Client: The target is a TetR family transcriptional regulator from Pseudomonadota: MAKAMTRAAADTADSTQPQGRIRRENVERILKAAERVFAEAGFAGATMADIAERAGLPKANLHYYFGTKDDLYRAVLDNILRMWLAPIASFTPDADPAETLTAYVTAKMEASRTRPHASKVFANEILHGGTQVERFLAEDLKSLVDAKAAVIDGWVAAGRMAPVDARQFLFMIWAVTQHYADFDIQIRKVLGRRTLTRQDFAAMTAEVLRMVLRAAGLPEPHVAEPQTAETPIDSAQPIL

The starting nanobody, numbered sequentially along its chain, is: EVQLVESGGGLVQAGGSLRLSCVASGILLIAFRLAWYRQPPGNERDWVATIKYGKTEYADSVKGRFTVSRDNAKNTLYLQMNSLEPEDTATYYCWDFLSDIWGQGTLVTVSS

Predicted starting complex, target first:
Amino acid sequence: MAKAMTRAAADTADSTQPQGRIRRENVERILKAAERVFAEAGFAGATMADIAERAGLPKANLHYYFGTKDDLYRAVLDNILRMWLAPIASFTPDADPAETLTAYVTAKMEASRTRPHASKVFANEILHGGTQVERFLAEDLKSLVDAKAAVIDGWVAAGRMAPVDARQFLFMIWAVTQHYADFDIQIRKVLGRRTLTRQDFAAMTAEVLRMVLRAAGLPEPHVAEPQTAETPIDSAQPIL
Amino acid sequence: EVQLVESGGGLVQAGGSLRLSCVASGILLIAFRLAWYRQPPGNERDWVATIKYGKTEYADSVKGRFTVSRDNAKNTLYLQMNSLEPEDTATYYCWDFLSDIWGQGTLVTVSS
Repeated sequence: MAKAMTRAAADTADSTQPQGRIRRENVERILKAAERVFAEAGFAGATMADIAERAGLPKANLHYYFGTKDDLYRAVLDNILRMWLAPIASFTPDADPAETLTAYVTAKMEASRTRPHASKVFANEILHGGTQVERFLAEDLKSLVDAKAAVIDGWVAAGRMAPVDARQFLFMIWAVTQHYADFDIQIRKVLGRRTLTRQDFAAMTAEVLRMVLRAAGLPEPHVAEPQTAETPIDSAQPIL
Repeated sequence: EVQLVESGGGLVQAGGSLRLSCVASGILLIAFRLAWYRQPPGNERDWVATIKYGKTEYADSVKGRFTVSRDNAKNTLYLQMNSLEPEDTATYYCWDFLSDIWGQGTLVTVSS
């Protein structure tokens, strides 16, 4: 006999419920504040009190949601990884390679534009040996990369893109896209910019994408011409 | 687009075992904090177990009987329930801390 569907339980799991929305907002504020503090002060220099102050929440709220500084740091790293790895889900055997790589590179560059402190926290962890993410690297990332490399290999075998070493190709995309977050000071100084604007990132994304697609033997997807094709990019850029 | 879907519930005799599954779609389950909760008939939702970076924690009422695990390749969280008791009768939910998303639940009925 089929039991009645527990619609009330599904409704209470809905993220639009007032308690769920407040919890999500507080968690987001804490993670954002923590990622900034960890990027600026490192793990050792960061304190729960500084993070609470930056988040605009009582310190007890941080301890309620995360417990310890170590737990919060691991949550920051996990949140970064979910953001970075979500776009690769579109790599499927039936997907179009050019469209898929375009969306992936664009999402990675957007993450570099909007979450540079997040990228720097992760980069610093990796440069110091990656001990806090060792299990993720050896198991989760390896499993994901193996699966997506197989998808790329299938595209190549079907003649849908030029041969590449699939794992090295993914490493190259990560390196080139994350560079714009991790080394932003170098890029700003070389380009003579105080800040990198959304329009700067659009131009950098277009160049990264052109190189990635050419390496894969793929045509650039048709995009509408920029509305400001006749307007120089730097004519609207503020000097900060 | 992010969904958690539980399965594996059903009717089982006291002393029996069940394994519940929670399959994610639209996100990758990266195990910062994933949890199982249950709602006994006519009661509030109770915490059962949490997995957090390879550490597992259990409610006192289920310690030694229930085990949480994860299969990364299948993007799936598991709850192995052994030595089931009638008091374990409930709708079981999985929950992802970072997204704050719940599954729809799966009913477990343990008969005497």

Consultant: All structures and binding outcomes here are computed predictions, not measurements.

Client: Could I30L with D100E cost the binder some of its grip?

Consultant: Yes, the predicted grip loosens greatly. Originally, Ile30 in CDR1 rests against target Leu85 and Phe136, while Asp100 in CDR3 forms salt bridges with target Arg23 and Arg24. Both edits are conservative, yet the candidate has no reliable pose, and neither can be blamed alone.

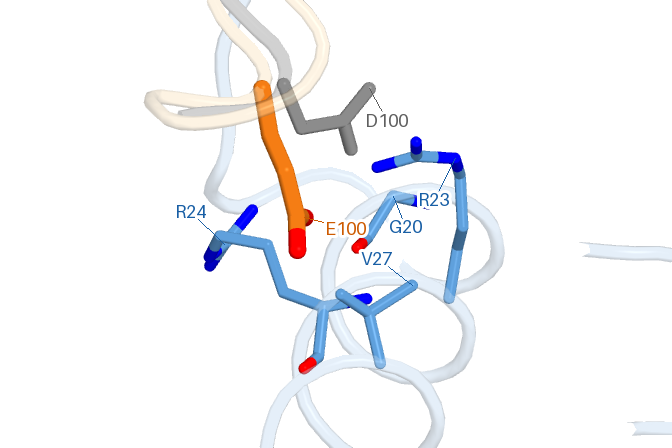
D100E is overlaid on the earlier pose near target Arg23 and Arg24, with the old side chain gray, the new one orange and target residues blue. Dashes in these pictures mark polar contacts in a single prediction; a bond that most other predictions lack is treated as absent in the text.

Client: Estimate whether Y53N improves, impairs or maintains binding.

Consultant: It likely impairs binding. Tyr53 in CDR2 lies against target Arg74 and Asp78 and hydrogen-bonds to the Arg74 backbone. Asparagine may be too small to cover that surface, though its placement is uncertain.

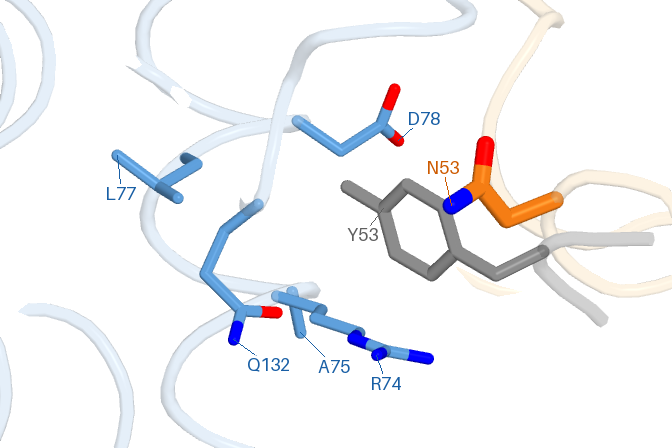
Y53N is overlaid on the earlier pose beside target Arg74 and Asp78.

Client: Is a candidate with L28K and F97H expected to keep, gain or lose binding?

Consultant: It is likely to lose a great deal. Leu28 in CDR1 meets target Leu85 and Leu144, and Phe97 in CDR3 meets target Arg23, Val27 and Phe66. No dependable pose emerges; polar replacements plausibly suit these largely hydrophobic patches poorly.

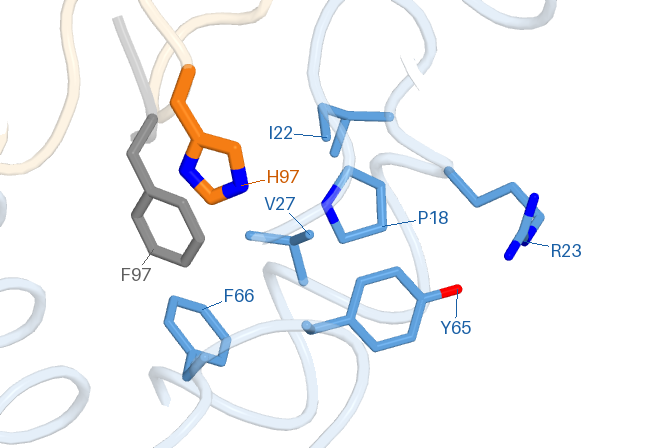
F97H appears with target Arg23, Val27 and Phe66.

Client: Imagine the running best with only Y53L and L98G changed. How does its affinity compare?

Consultant: Predicted affinity is much lower. Leu98 in CDR3 nestles against target Asp78, Asn79 and Arg82. Glycine removes that side chain just as the binder loses its Tyr53 ring, so either loss could matter. The pose is unresolved.

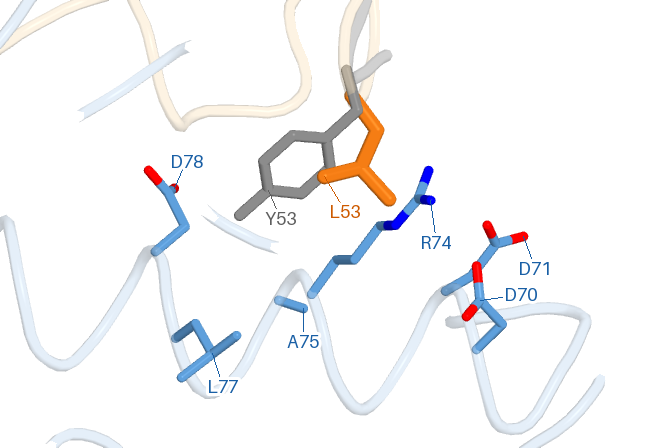
Y53L is overlaid on the earlier pose near target Arg74 and Asp78.

Client: What happens to binding if we go with F32T?

Consultant: Modelled binding gets weaker. Phe32 in CDR1 only grazes target Asp78, and threonine grazes Asp78 and Arg82 in a shifted pose. These faint contacts don't explain the loss.

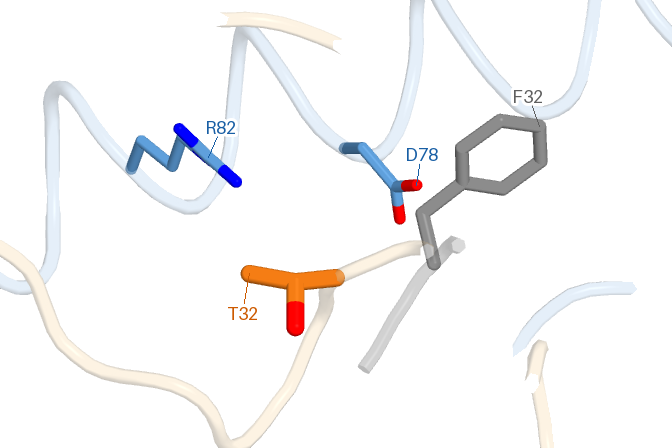
F32T appears near target Asp78 and Arg82, with the old binder overlaid on the new pose.

Client: Could Y53H loosen the binder's grip?

Consultant: Yes, the predicted grip loosens. Histidine still touches target Arg74 and Asp78, but the hydrogen bond moves from the Arg74 backbone to Asp78, and the pose shifts. A smaller ring seems an imperfect substitute for tyrosine.

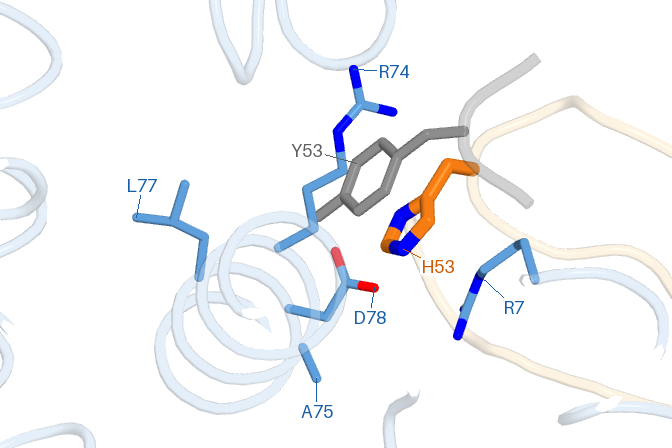
Y53H is shown beside target Arg74 and Asp78.

Client: Does L98A improve, impair or maintain binding, by your estimate?

Consultant: It likely impairs binding severely, leaving no trustworthy pose. This edit isolates binder Leu98, and suggests that a methyl group cannot fill the space leucine occupies against target Asp78, Asn79 and Arg82.

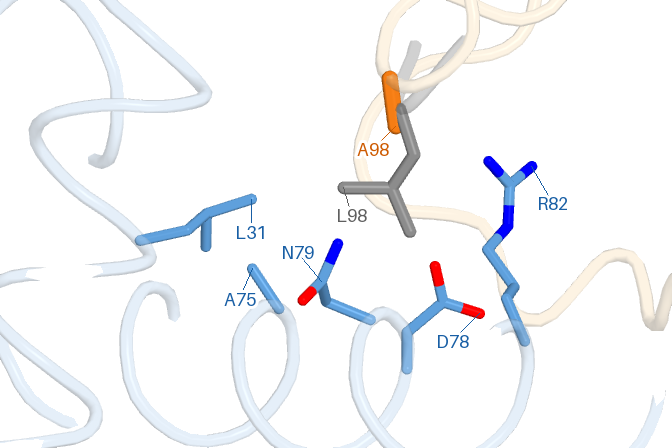
L98A is shown with target Asp78, Asn79 and Arg82.

Client: Should I expect D96Q to keep, gain or lose binding?

Consultant: Expect a large loss. Asp96 in CDR3 forms a salt bridge with target Arg82. With neutral glutamine the binder cannot be placed confidently, which suggests the charge pair is an anchor.

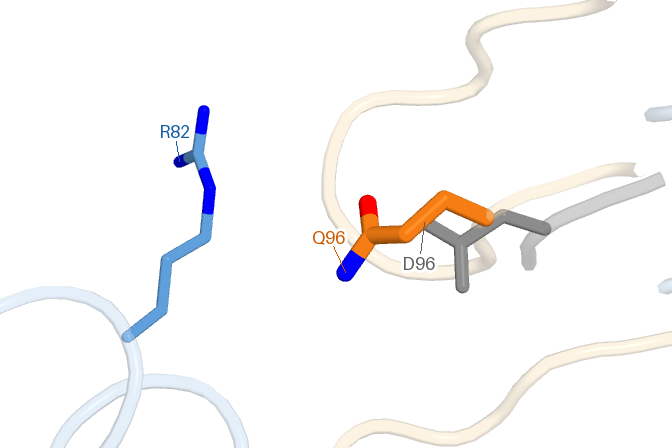
D96Q is shown beside target Arg82.

Client: Suppose only L29Y and S99D differ from the running best. How does affinity compare?

Consultant: Computed affinity is lower. Leu29 in CDR1 has no stable target contact, and Ser99 in CDR3 merely brushes target Arg24 and Arg82. The new pose is uncertain, so the cause stays unclear.

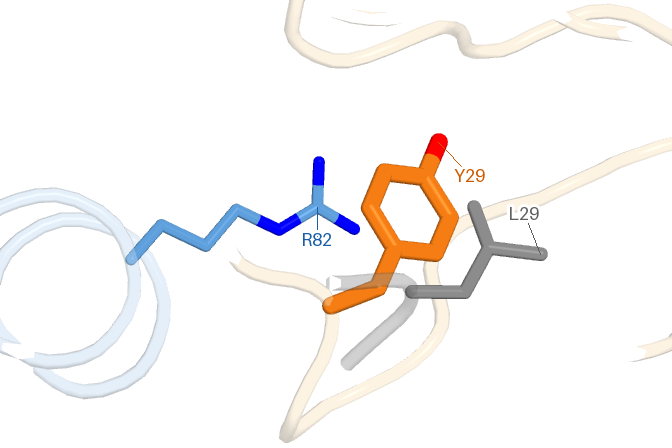
L29Y is overlaid on the earlier pose near target Arg82.

Client: What happens with F32A and Y53R together?

Consultant: Predicted binding is roughly unchanged, so the starting design remains the running best. In a shifted pose, binder Ala32 makes no lasting contact, while Arg53 forms a salt bridge with target Asp78 and reaches Phe136 and the Gln132 backbone. Binder Arg33 gains a salt bridge to target Asp71, but Leu98 leaves target Asp78. Gains and losses may cancel.

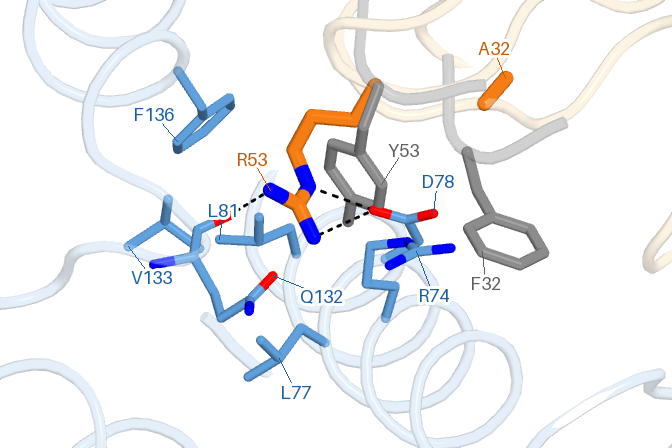
Y53R and F32A appear near target Asp78, Gln132 and Phe136, with the old binder overlaid on the new pose.

Client: Could I30L with R33H cost the binder some grip?

Consultant: No, the predicted grip tightens greatly, and this becomes the running best. Binder residue 30 leaves target Leu85, keeps Phe136 and adds Leu81, Arg82 and Asp140. Also in CDR1, His33 gives up arginine's hydrogen bond to the target's Tyr65 backbone. The pose shifts, bringing binder Phe32 against target Leu81 and Phe136, so better hydrophobic packing may explain the gain. Neither edit earns sole credit, especially as I30L fares badly alongside D100E.

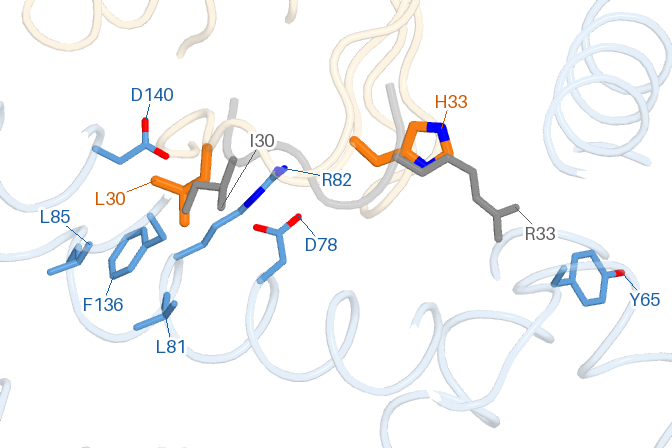
I30L and R33H appear with target Tyr65, Leu81 and Phe136.

Client: Estimate the effect of L98Q on this new running best.

Consultant: It likely impairs binding severely. Glutamine keeps leucine's contact with target Arg82 but loses Asp78 and Asn79 as the pose moves. Taken with alanine, this suggests the position needs both bulk and hydrophobicity.

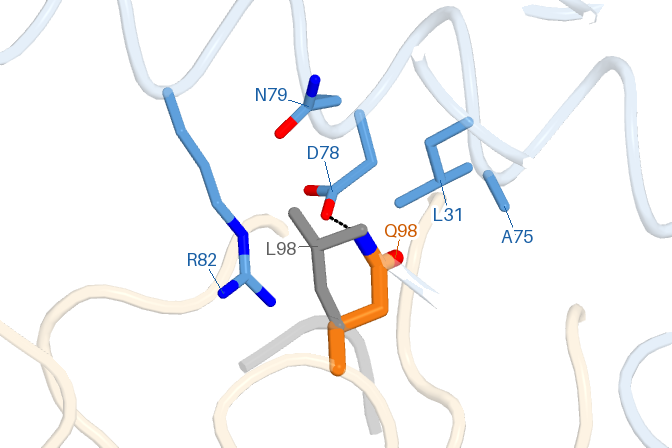
L98Q is shown with target Asp78, Asn79 and Arg82.

Client: Is A31G expected to keep, gain or lose binding?

Consultant: It is likely to gain binding, and it joins the running best. Ala31 in CDR1 makes a backbone hydrogen bond to target Asp140, which glycine only skims, while binder Arg45 gains contact with target Ala13. Glycine's flexibility may let the loop settle, but the local contacts don't explain the gain.

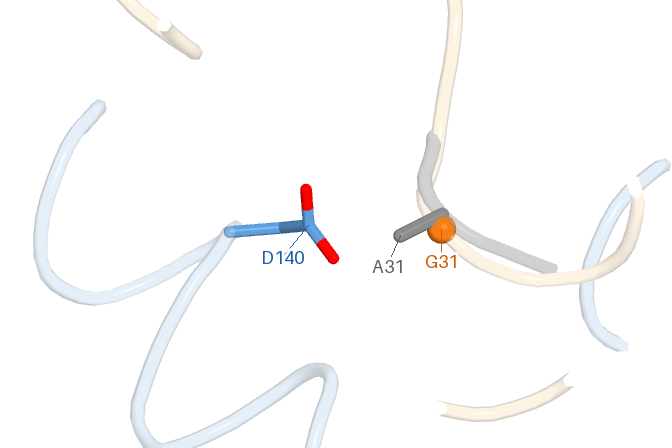
A31G is shown beside target Asp140.

Client: Imagine adding just I27H and Y53H. How does affinity compare?

Consultant: Modelled affinity is much lower. Residue 27 in CDR1 grazes target Arg82 either way. Binder His53 stays against target Arg74 but loses the backbone hydrogen bond that Tyr53 now makes to target Arg135. The pose shifts, and framework Tyr37 and Arg45 lose target contacts. The earlier Y53H result makes that edit a suspect, without clearing I27H.

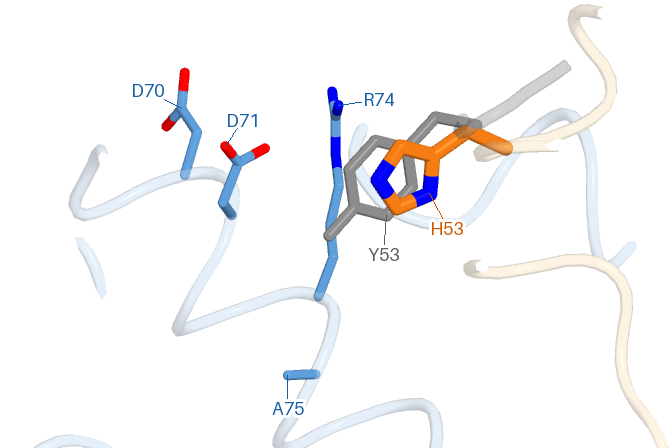
Y53H appears near target Asp71 and Arg74.

Client: What happens if we go with G31A and K52R?

Consultant: Predicted binding gets much weaker. Arg52 in CDR2 keeps lysine's salt bridge to target Asp71 but sits near target Arg74, possibly causing repulsion. The restored Ala31 undoes a favorable edit and brushes target Asp78 and Arg82 instead of Asp140. Binder Leu28, Leu30 and Phe32 also lose contacts, and either edit could contribute.

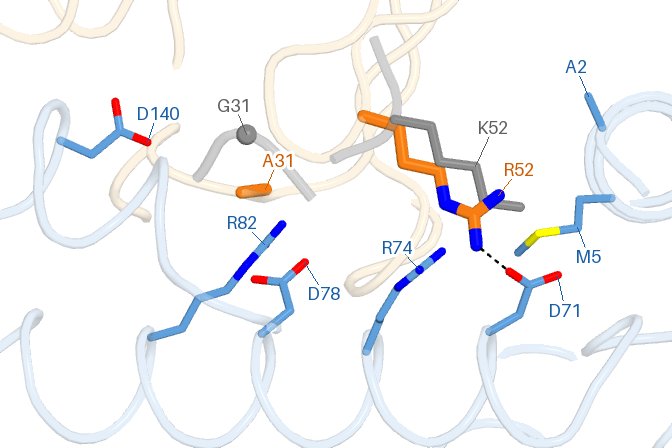
K52R and G31A appear with target Asp71, Arg74, Asp78 and Asp140.

Client: Could S99T weaken the grip?

Consultant: No, the computed grip stays about as before, and the edit is not kept. Serine skims target Arg24, and the similar threonine also skims Arg82. Binder Ile27 gains packing against target Arg82, perhaps offsetting contacts lost by framework Tyr37 and Arg45.

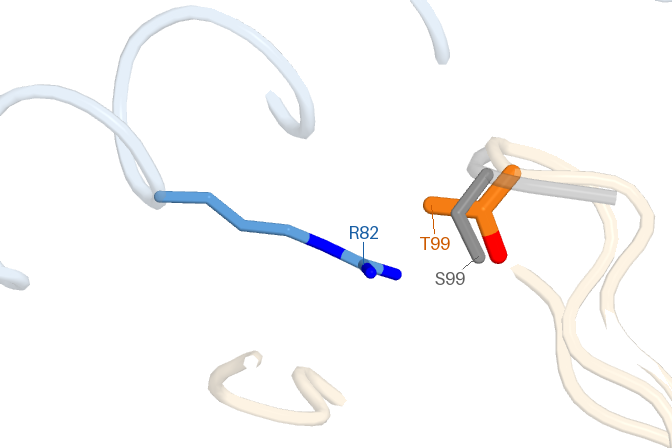
S99T is shown near target Arg82.

Client: Estimate whether Y53D improves, impairs or maintains binding.

Consultant: It likely impairs binding. Aspartate keeps the contacts with target Arg74 and Arg135 and adds a salt bridge to Arg74, but lies near the target's negative Asp71. Repulsion and the missing ring may outweigh the new charge pair.

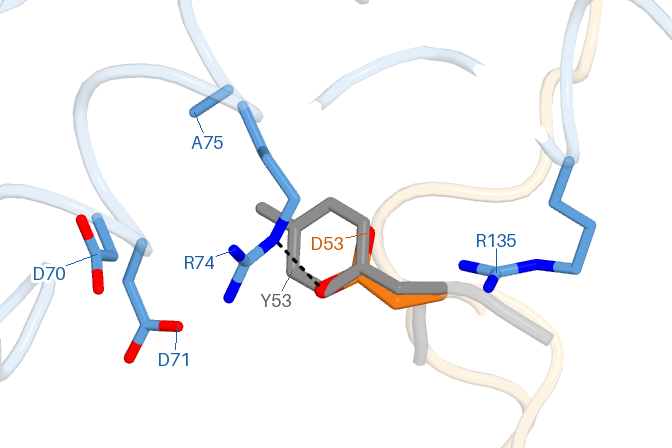
Y53D appears with target Asp71, Arg74 and Arg135.

Client: Which design is best overall?

Consultant: The one carrying I30L, A31G and R33H, which is predicted to bind far better than the start, with moderate confidence in its interface: EVQLVESGGGLVQAGGSLRLSCVASGILLLGFHLAWYRQPPGNERDWVATIKYGKTEYADSVKGRFTVSRDNAKNTLYLQMNSLEPEDTATYYCWDFLSDIWGQGTLVTVSS

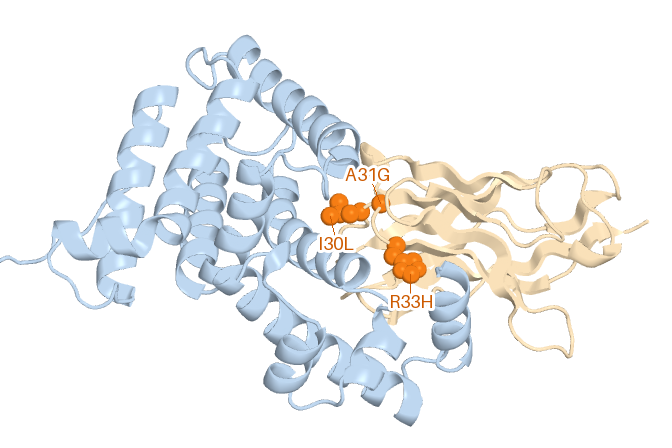
The final complex shows the target in pale blue and the binder in pale orange, with I30L, A31G and R33H as orange spheres.

Client: What does this target want from a binder?

Consultant: The predictions favor a hydrophobic CDR1, with Leu28 against target Leu85, and Leu30 and Phe32 against target Leu81 and Phe136. They prefer glycine to alanine at binder position 31, while His33 is supported only together with Leu30.

In CDR2, they favor Lys52 paired with target Asp71 and the large Tyr53 ring against target Arg74. In CDR3, they favor acidic Asp96 facing target Arg82 and bulky, hydrophobic Leu98 beside it. Binder Phe97 on target Phe66 and Asp100 on target Arg23 also look worth keeping, though neither is edited alone.

Avoid neutralizing binder Asp96, making Leu98 small or polar, or replacing Tyr53 with a smaller polar residue. Where the target mixes charges, as at Asp71 and Arg74, check both neighbors before adding a charge, since attraction to one can bring repulsion from the other.